# Side chains at the interface between a minibinder and DinB

## The starting design and its site

The starting design was an 84-residue minibinder that lay against the damage-inducible protein DinB from Flavobacteriaceae, meeting it with two helices, a pair of strands with their connecting loop, and its C-terminal tail.

Target sequence: MMLTNTILEEFIEEMDTTIRIFEALTDEMFDFSPHKKSKTVEELANHMVLIPSWVVAILGSPILDWAQYTPPAPITNVKDLINTYKENIASAIKSFNYIVDKDLTIEWTMKNGDFTFFTVPKYVAIKKLIINHTIHHRAQMGVNLRLNDIDLPASYVSSADENLFS

Starting binder sequence: GHKKQIKFHLDVLRKHGYKDFKIEIEKMESGEHLFEFTAFYKHTKRWKTTELPVSGVNLSIEEDLEESILNVIDKFIMDNIVDD

Here is the predicted structure of the unmutated complex.
């Protein structure tokens, strides 16, 4: 299970790094946006919290259909964001227990009713839609933190505020 | 046609907390048409807009117009629900 274990290890590492970014947030930041066309901190955080919840749909089903999806209520404070994020991560990790490397090569579809957004192998969906997507939005949140004069945790090596190797 | 698909996509947006939908179309200097789809997000009380430049559309042909409208709504769903 080399492919599955490698992807799971990367998933856990990137989710843990993202938790540290959430821990730096404050409820007072929720209305902040770097531009009127950009998400607020609240909007971005709620979006980021949902991403690991899609792992269950990727690994446990051939399809995610937004027409059948019931969105959860938006989360309005940092403490509940972190708790929900951790729950979604735990559920995602459990879903990896039911698959082997071959399952990750099976095609997966994201659609809205009769409209197909894309069809890709499950490992591509996990890498792009979950892991890379989380990293992308984590960088956006890092900018929001900096613009609010909040110290940044290190993501890979160091930040201006933290050095993971020192 | 595309009208059924448009209605279906708007119903999905309503489930996700969006309302008060608006389409605006602007002709660009390039000759393309810029389709702007705007909706109100109830939770944060903010207007959200997605833009899609479309080449070669004939706005006098109902099917061409409806296809472009569907495409900008699909892009809105991708930008605000799936990705950003």
């Amino acid at each position: 299970m080399m492919l599955t274990n490698t992807i799971l290890e990367e998933f856990i590492e990137e989710m843990d790094t993202t938790i540290r970014i959430f821990e730096a947030l404050t409820d007072e930041m929720f209305d902040f946006s770097p531009h009127k066309k950009s998400k607020t901190v609240e909007e971005l955080a709620n979006h980021m919290v949902l991403i690991p919840s899609w792992v269950v749909a990727i690994l446990g089903s051939p399809i995610l259909d937004w027409a059948q999806y019931t969105p959860p209520a938006p989360i309005t404070n940092v403490k509940d964001l972190i708790n929900t994020y951790k729950e979604n991560i735990a559920s995602a990790i459990k879903s990896f227990n039911y698959i082997v490397d071959k399952d990750l090569t099976i095609e997966w579809t994201m659609k809205n009713g009769d409209f197909t957004f894309f069809t890709v192998p499950k490992y591509v969906a996990i890498k792009k839609l979950i892991i890379n997507h989380t990293i992308h939005h984590r960088a956006q949140m890092g900018v929001n933190l900096r613009l609010n004069d909040i110290d940044l945790p290190a993501s890979y090596v160091s930040s201006a505020d933290e050095n993971l190797f020192s | 046609g595309h009208k059924k698909q448009i209605k279906f996509h708007l119903d999905v947006l309503r489930k996700h907390g969006y309302k008060d939908f608006k389409i605006e179309i602007e002709k660009m200097e390039s000759g393309e048409h810029l389709f702007e789809f705007t909706a109100f997000y109830k939770h944060t009380k903010r207007w959200k807009t997605t833009e899609l430049p479309v080449s070669g559309v004939n706005l006098s042909i109902e099917e061409d117009l409806e296809e472009s409208i569907l495409n900008v709504i699909d892009k809105f769903i991708m930008d605000n629900i799936v990705d950003d």

All structures and binding outcomes described here were predicted by computation, and none was measured.

On the binder's first helix, Phe8, His9, Val12, Lys15 and His16 faced two target segments, Trp66 to Pro71 and Gly113 to Phe115. On its second helix, Asp74, Met78, Ile81 and Val82 rested on a hydrophobic surface formed by the target's Phe115, Phe117, Trp66 and Met110, while Asp83 in the tail reached target His133. The strands and loop made a more polar contact, with binder Tyr41, His43, Thr44, Arg46 and Lys48 gathered around the target's Glu42 and Glu43.

Each trial edited the best design so far, called the parent, and was compared with it.

## The acidic patch, the first helix and the tail

In trial 1, Y41R was predicted to be strongly unfavorable for binding to DinB. Tyr41, on the binder's second strand, had packed against target Glu43, and the arginine variant could not be placed reliably on the target. An opposite charge might seem well suited to a glutamate, but the flat ring may have supplied packing that a flexible side chain could not.

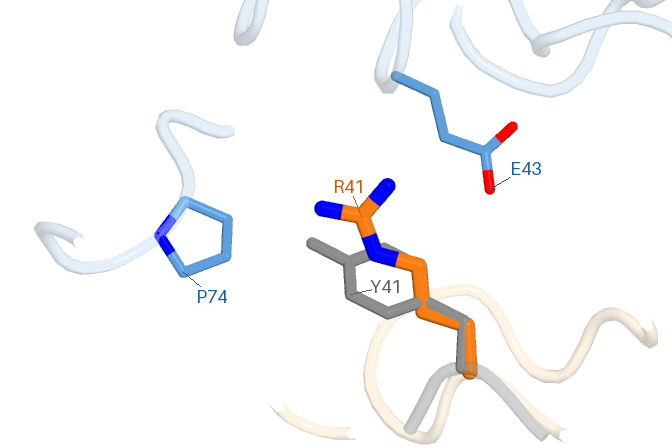
Y41R beside target Glu43 and Pro74, with the old side chain in gray, the new one in orange and the target's residues in blue. The close-ups each come from a single predicted structure, whose polar contacts are dashed; some don't hold up in repeat predictions, and the text doesn't count them.

In trial 2, H16I/D83H greatly weakened predicted binding. His16, on the binder's first helix, had lain against target Trp66, Tyr69 and Pro71, while Asp83 in the tail had hydrogen-bonded to target His133. The variant had no dependable binding mode, and this trial alone could not divide the loss between the edits.

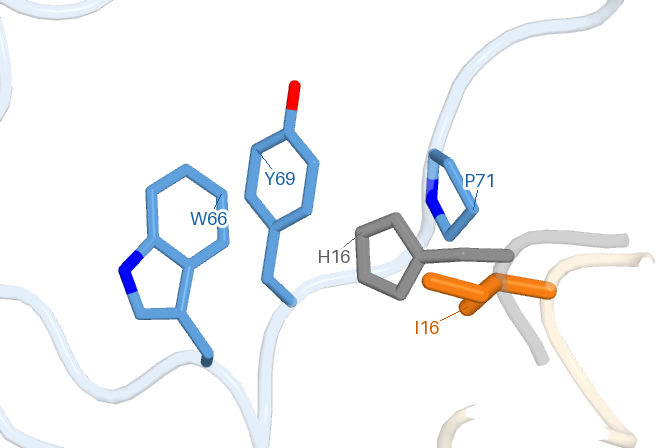
H16I laid onto the parent's pose, with target Trp66, Tyr69 and Pro71.

Trial 3 evaluated T44I/N80S, and the computed verdict on binding was unfavorable. Thr44 in the binder's loop had hydrogen-bonded to target Glu43, whereas Asn80 on its second helix had only grazed target Lys39. Loss of the threonine hydroxyl was a plausible cause, although the edits were not separated and the variant's placement was uncertain.

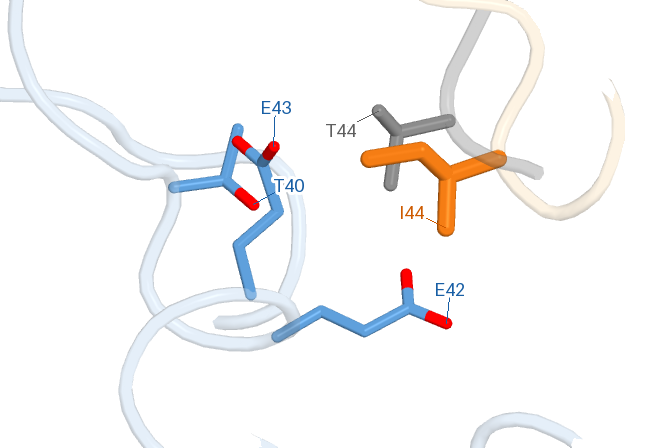
T44I with target Thr40, Glu42 and Glu43.

With H43I installed in trial 4, the design was predicted to be a far inferior binder. His43, in the same binder loop, had hydrogen-bonded to target Glu42 and packed against both that residue and Pro74. No trustworthy complex emerged with isoleucine, whose side chain cannot form hydrogen bonds and probably made a poor neighbor for the carboxylate.

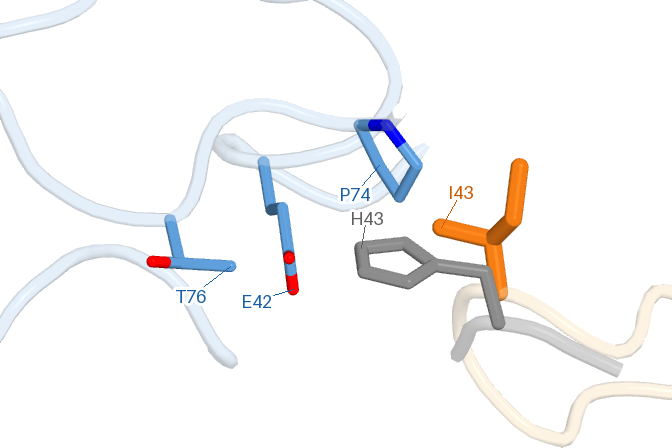
H43I with target Glu42, Pro74 and Thr76.

Edited by D83G/D84N in trial 5, the binder was expected to bind DinB more strongly. Its Asp83 had both packed against and hydrogen-bonded to target His133, and Gly83 kept a hydrogen bond through its backbone. Binder residue 84 only brushed the region around target His136 and His137, before and after. Shedding two negative charges or freeing the tail's backbone may have helped, but neither edit could be credited alone. This variant became the parent.

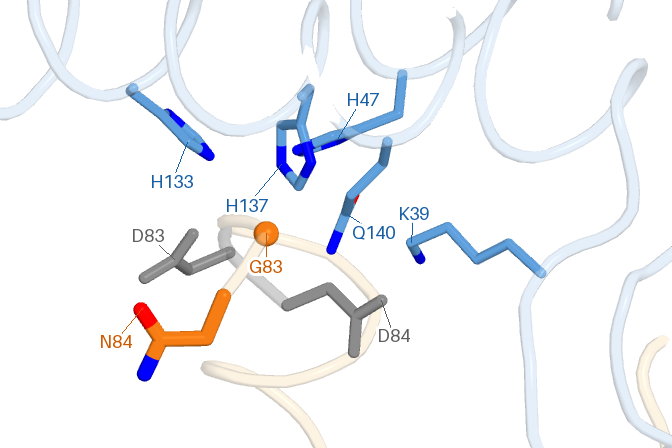
D83G/D84N with target Lys39, His47, His133, His137 and Gln140.

## The third strand and the target loop

Introduced in trial 6, R46L lowered the predicted affinity. From the binder's third strand, Arg46 had hydrogen-bonded to the backbone of target Lys36 and Ser38, rested against Thr40 and formed a salt bridge with Glu43. Leucine made only glancing contact with Thr40 and Glu43. Elsewhere, binder Gln5 gained hydrogen bonds to the backbone of target Asn112 and Asp114, apparently too little to compensate.

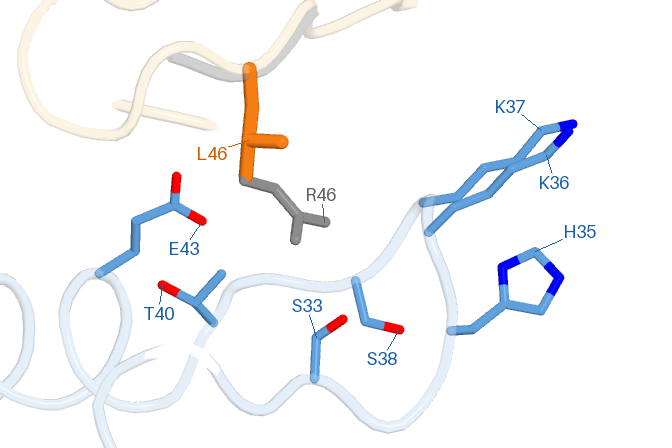
R46L with target residues including Lys36, Ser38, Thr40 and Glu43.

For R46T, in trial 7, the binding prediction was strongly unfavorable. The same arginine network was removed, and this time the binder's position on DinB was left unresolved. Threonine is polar and suits a strand, but it presumably lacked the reach and charge to link the target's loop backbone with Glu43.

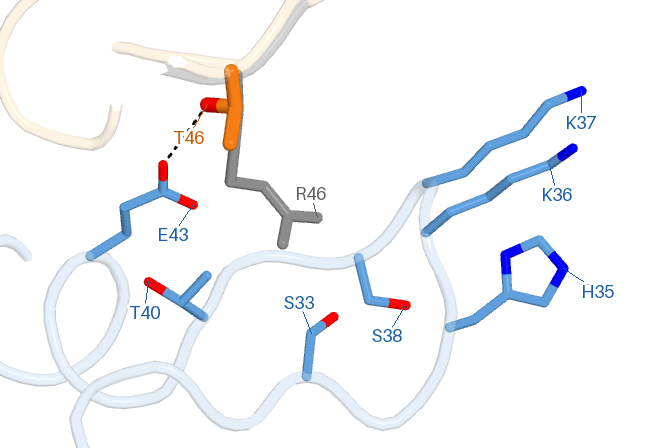
R46T with target residues including Lys36, Ser38, Thr40 and Glu43.

## Rings on the first helix and second strand

In trial 8, H16I alone sharply weakened modelled binding. In the parent, the binder's His16 had packed against target Tyr69 and Pro71; with isoleucine, no reliable arrangement was found. This isolated one edit from trial 2 and suggested that a flat, polar ring fitted these target rings better than a branched aliphatic group.

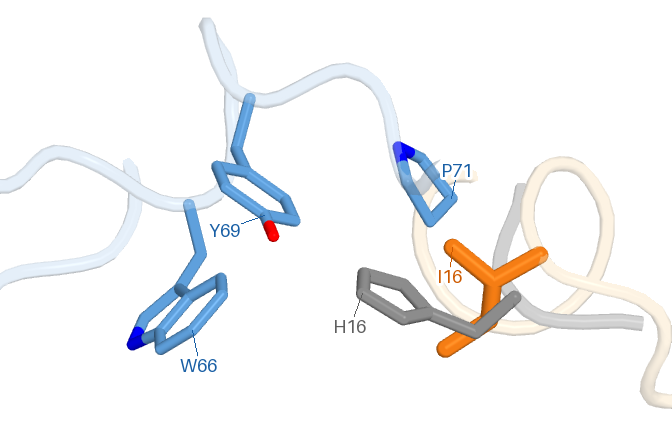
H16I superimposed on the parent's pose, with target Tyr69, Pro71 and Trp66.

Trial 9 tested Y41K, and the computed effect on binding was very unfavorable. The binder again gave up the tyrosine that lay against target Glu43, and again could not be positioned with confidence. Since lysine and arginine fared alike, positive charge appeared to be no substitute for the ring at this position.

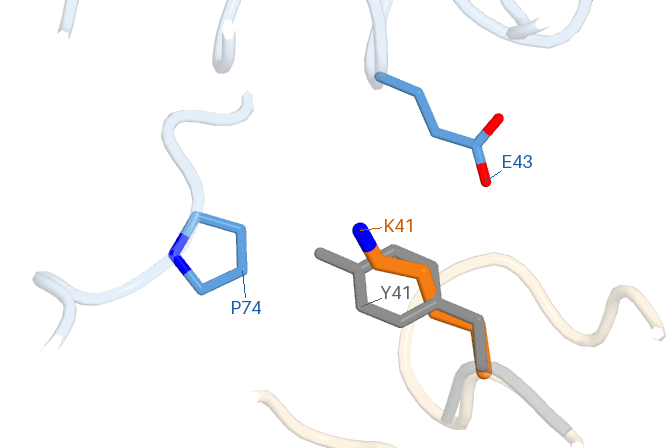
Y41K with target Glu43 and Pro74.

With F8Q in place in trial 10, the design was predicted to be a far superior binder. In the parent, Phe8 on the first helix had scarcely reached target Asn112 and Gly113. Gln8 packed against target Ala67 and hydrogen-bonded to Asn112. An amide probably suited this polar edge of the site better than a large hydrophobic ring with little to rest on. The edit was carried forward.

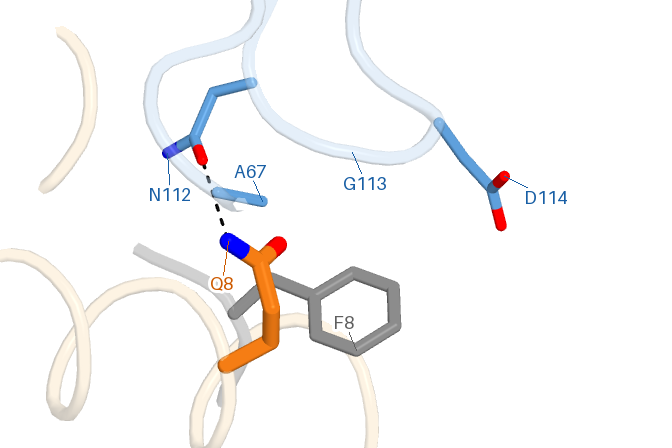
F8Q with target Ala67, Asn112, Gly113 and Asp114.

## The helices and the hydrophobic surface

Edited by V82L in trial 11, the binder was expected to bind less strongly. Val82, at the end of its second helix, had packed against target Trp66 and Met110. Leucine kept both contacts, reached target Phe117 and added a backbone hydrogen bond to His133. The contacts therefore did not explain the loss.

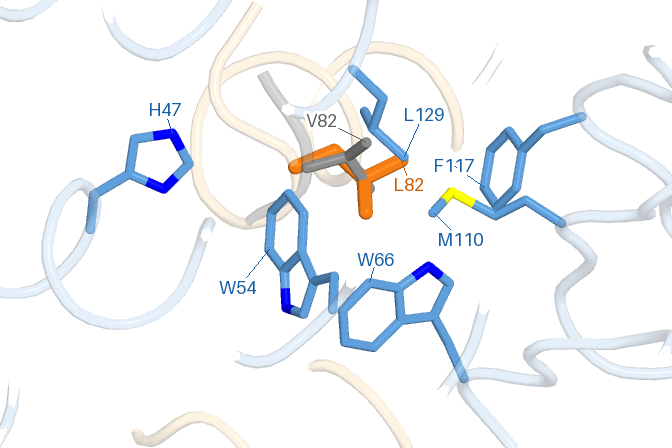
V82L with target residues including Trp66, Met110 and Phe117.

Introduced in trial 12, D74W improved the predicted affinity. Asp74, on the binder's second helix, had lain against target Phe115 and Phe117, and tryptophan kept the same partners. An indole was presumably a better match than a carboxylate for these aromatic rings. Binder Gln5 and His9 also gained packing against Phe115, and Gln8 a backbone hydrogen bond to target Asn112, so some benefit may have been indirect. This variant became the parent.

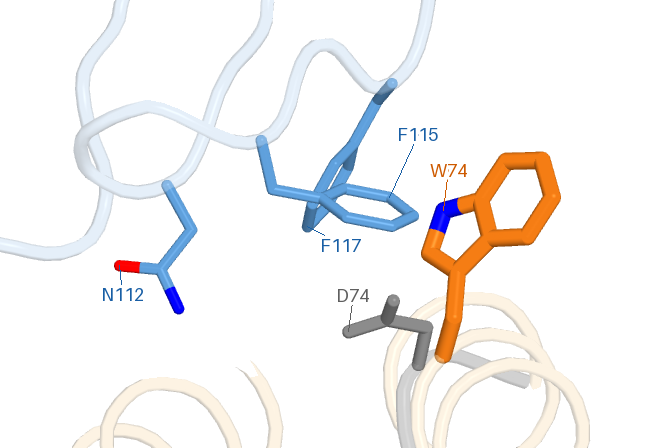
D74W with target Asn112, Phe115 and Phe117.

In trial 13, H9E/I81A was computed to be highly unfavorable for binding. The binder's His9 had hydrogen-bonded to target Asn112 and packed against it and Phe115, while its Ile81 had rested on target Trp66. The variant yielded no credible complex. A negative charge beside Phe115, reduced cover for Trp66, or both could have been responsible.

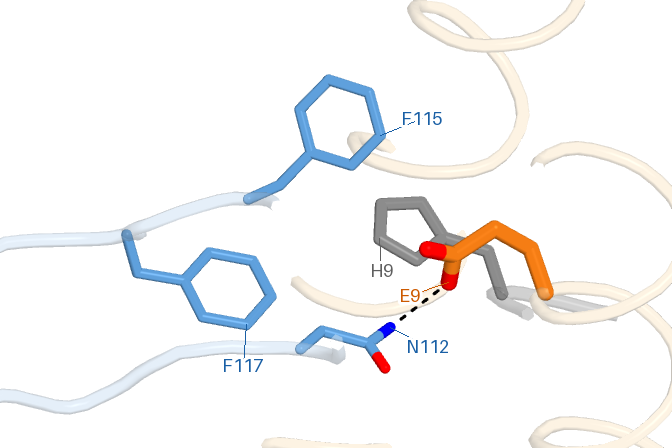
H9E with target Asn112, Phe115 and Phe117.

## The salt bridges and the C-terminal end

In trial 14, R46H/K48N weakened predicted binding. Both original binder residues had formed salt bridges with target Glu43. His46 hydrogen-bonded to Glu43 and the backbone of target Lys36 but lost Ser38 and Thr40, and Asn48 made no lasting contact. Binder Lys15 gained packing against target Tyr69. The lost charge pairing was a likely cause, though the share of each edit was unknown.

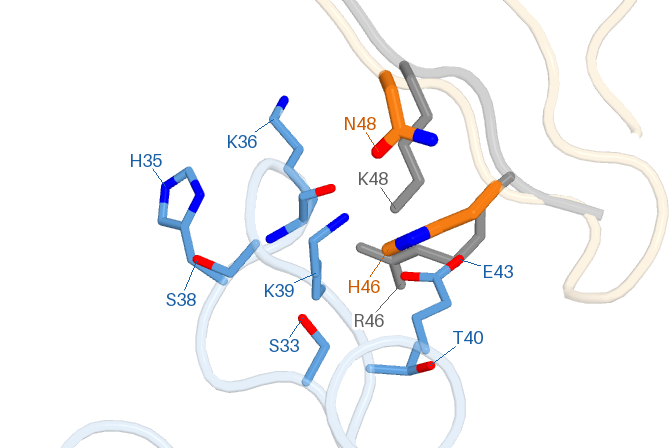
R46H/K48N with target residues including Lys36, Ser38, Thr40 and Glu43.

Trial 15 assessed I81N/N84S, and the prediction for binding was strongly unfavorable. Binder Ile81 had packed against target Trp66, whereas Asn84 in the tail had only skimmed target Lys39, His47, His136 and His137. The variant could not be placed reliably. A polar amide in place of the hydrophobic contact seemed the likelier cause, but position 81 was never edited alone.

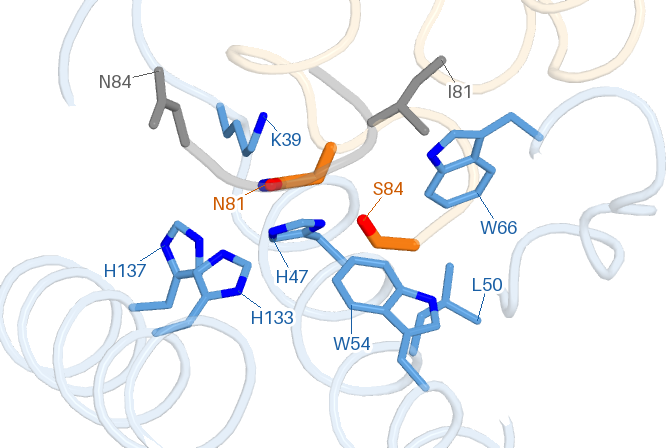
I81N/N84S laid onto the parent's pose, with target residues including Lys39, His47, Trp66 and His137.

## The interface as a whole

The best design was that of trial 12, which carried F8Q/D74W/D83G/D84N and was predicted to bind far better than the starting design.

Final binder sequence: GHKKQIKQHLDVLRKHGYKDFKIEIEKMESGEHLFEFTAFYKHTKRWKTTELPVSGVNLSIEEDLEESILNVIWKFIMDNIVGN

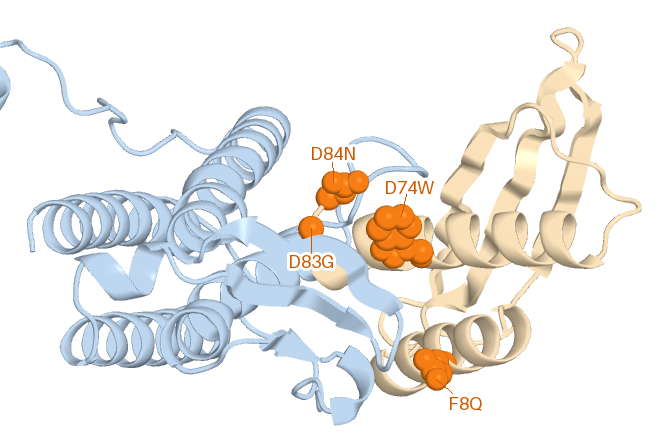
The whole final complex, with the target in pale blue, the binder in pale orange and the side chains that differ from the start as orange spheres.

Around the target's Glu42 and Glu43, the predictions favored a particular set of binder side chains: an aromatic ring at 41, a hydrogen-bonding histidine at 43, and an arginine at 46 that reached both the carboxylate and the neighboring loop backbone. Paired edits also supported keeping the hydroxyl of Thr44 and the charge of Lys48, with less certainty.

Against the target's aromatic residues, they favored histidine at binder position 16, a large aromatic at 74, and valine over leucine at 82. His9 and Ile81 appeared worth keeping, again on the evidence of paired edits. Near target Asn112, a polar amide was preferred to phenylalanine at binder position 8, and near target His133, a Gly83–Asn84 tail was preferred to two aspartates.

The predictions argued against trading the binder's Tyr41 for a positive charge, replacing His16 or His43 with a branched hydrophobic residue, or shortening Arg46. Neither an opposite charge nor additional contacts guaranteed better predicted binding to this target.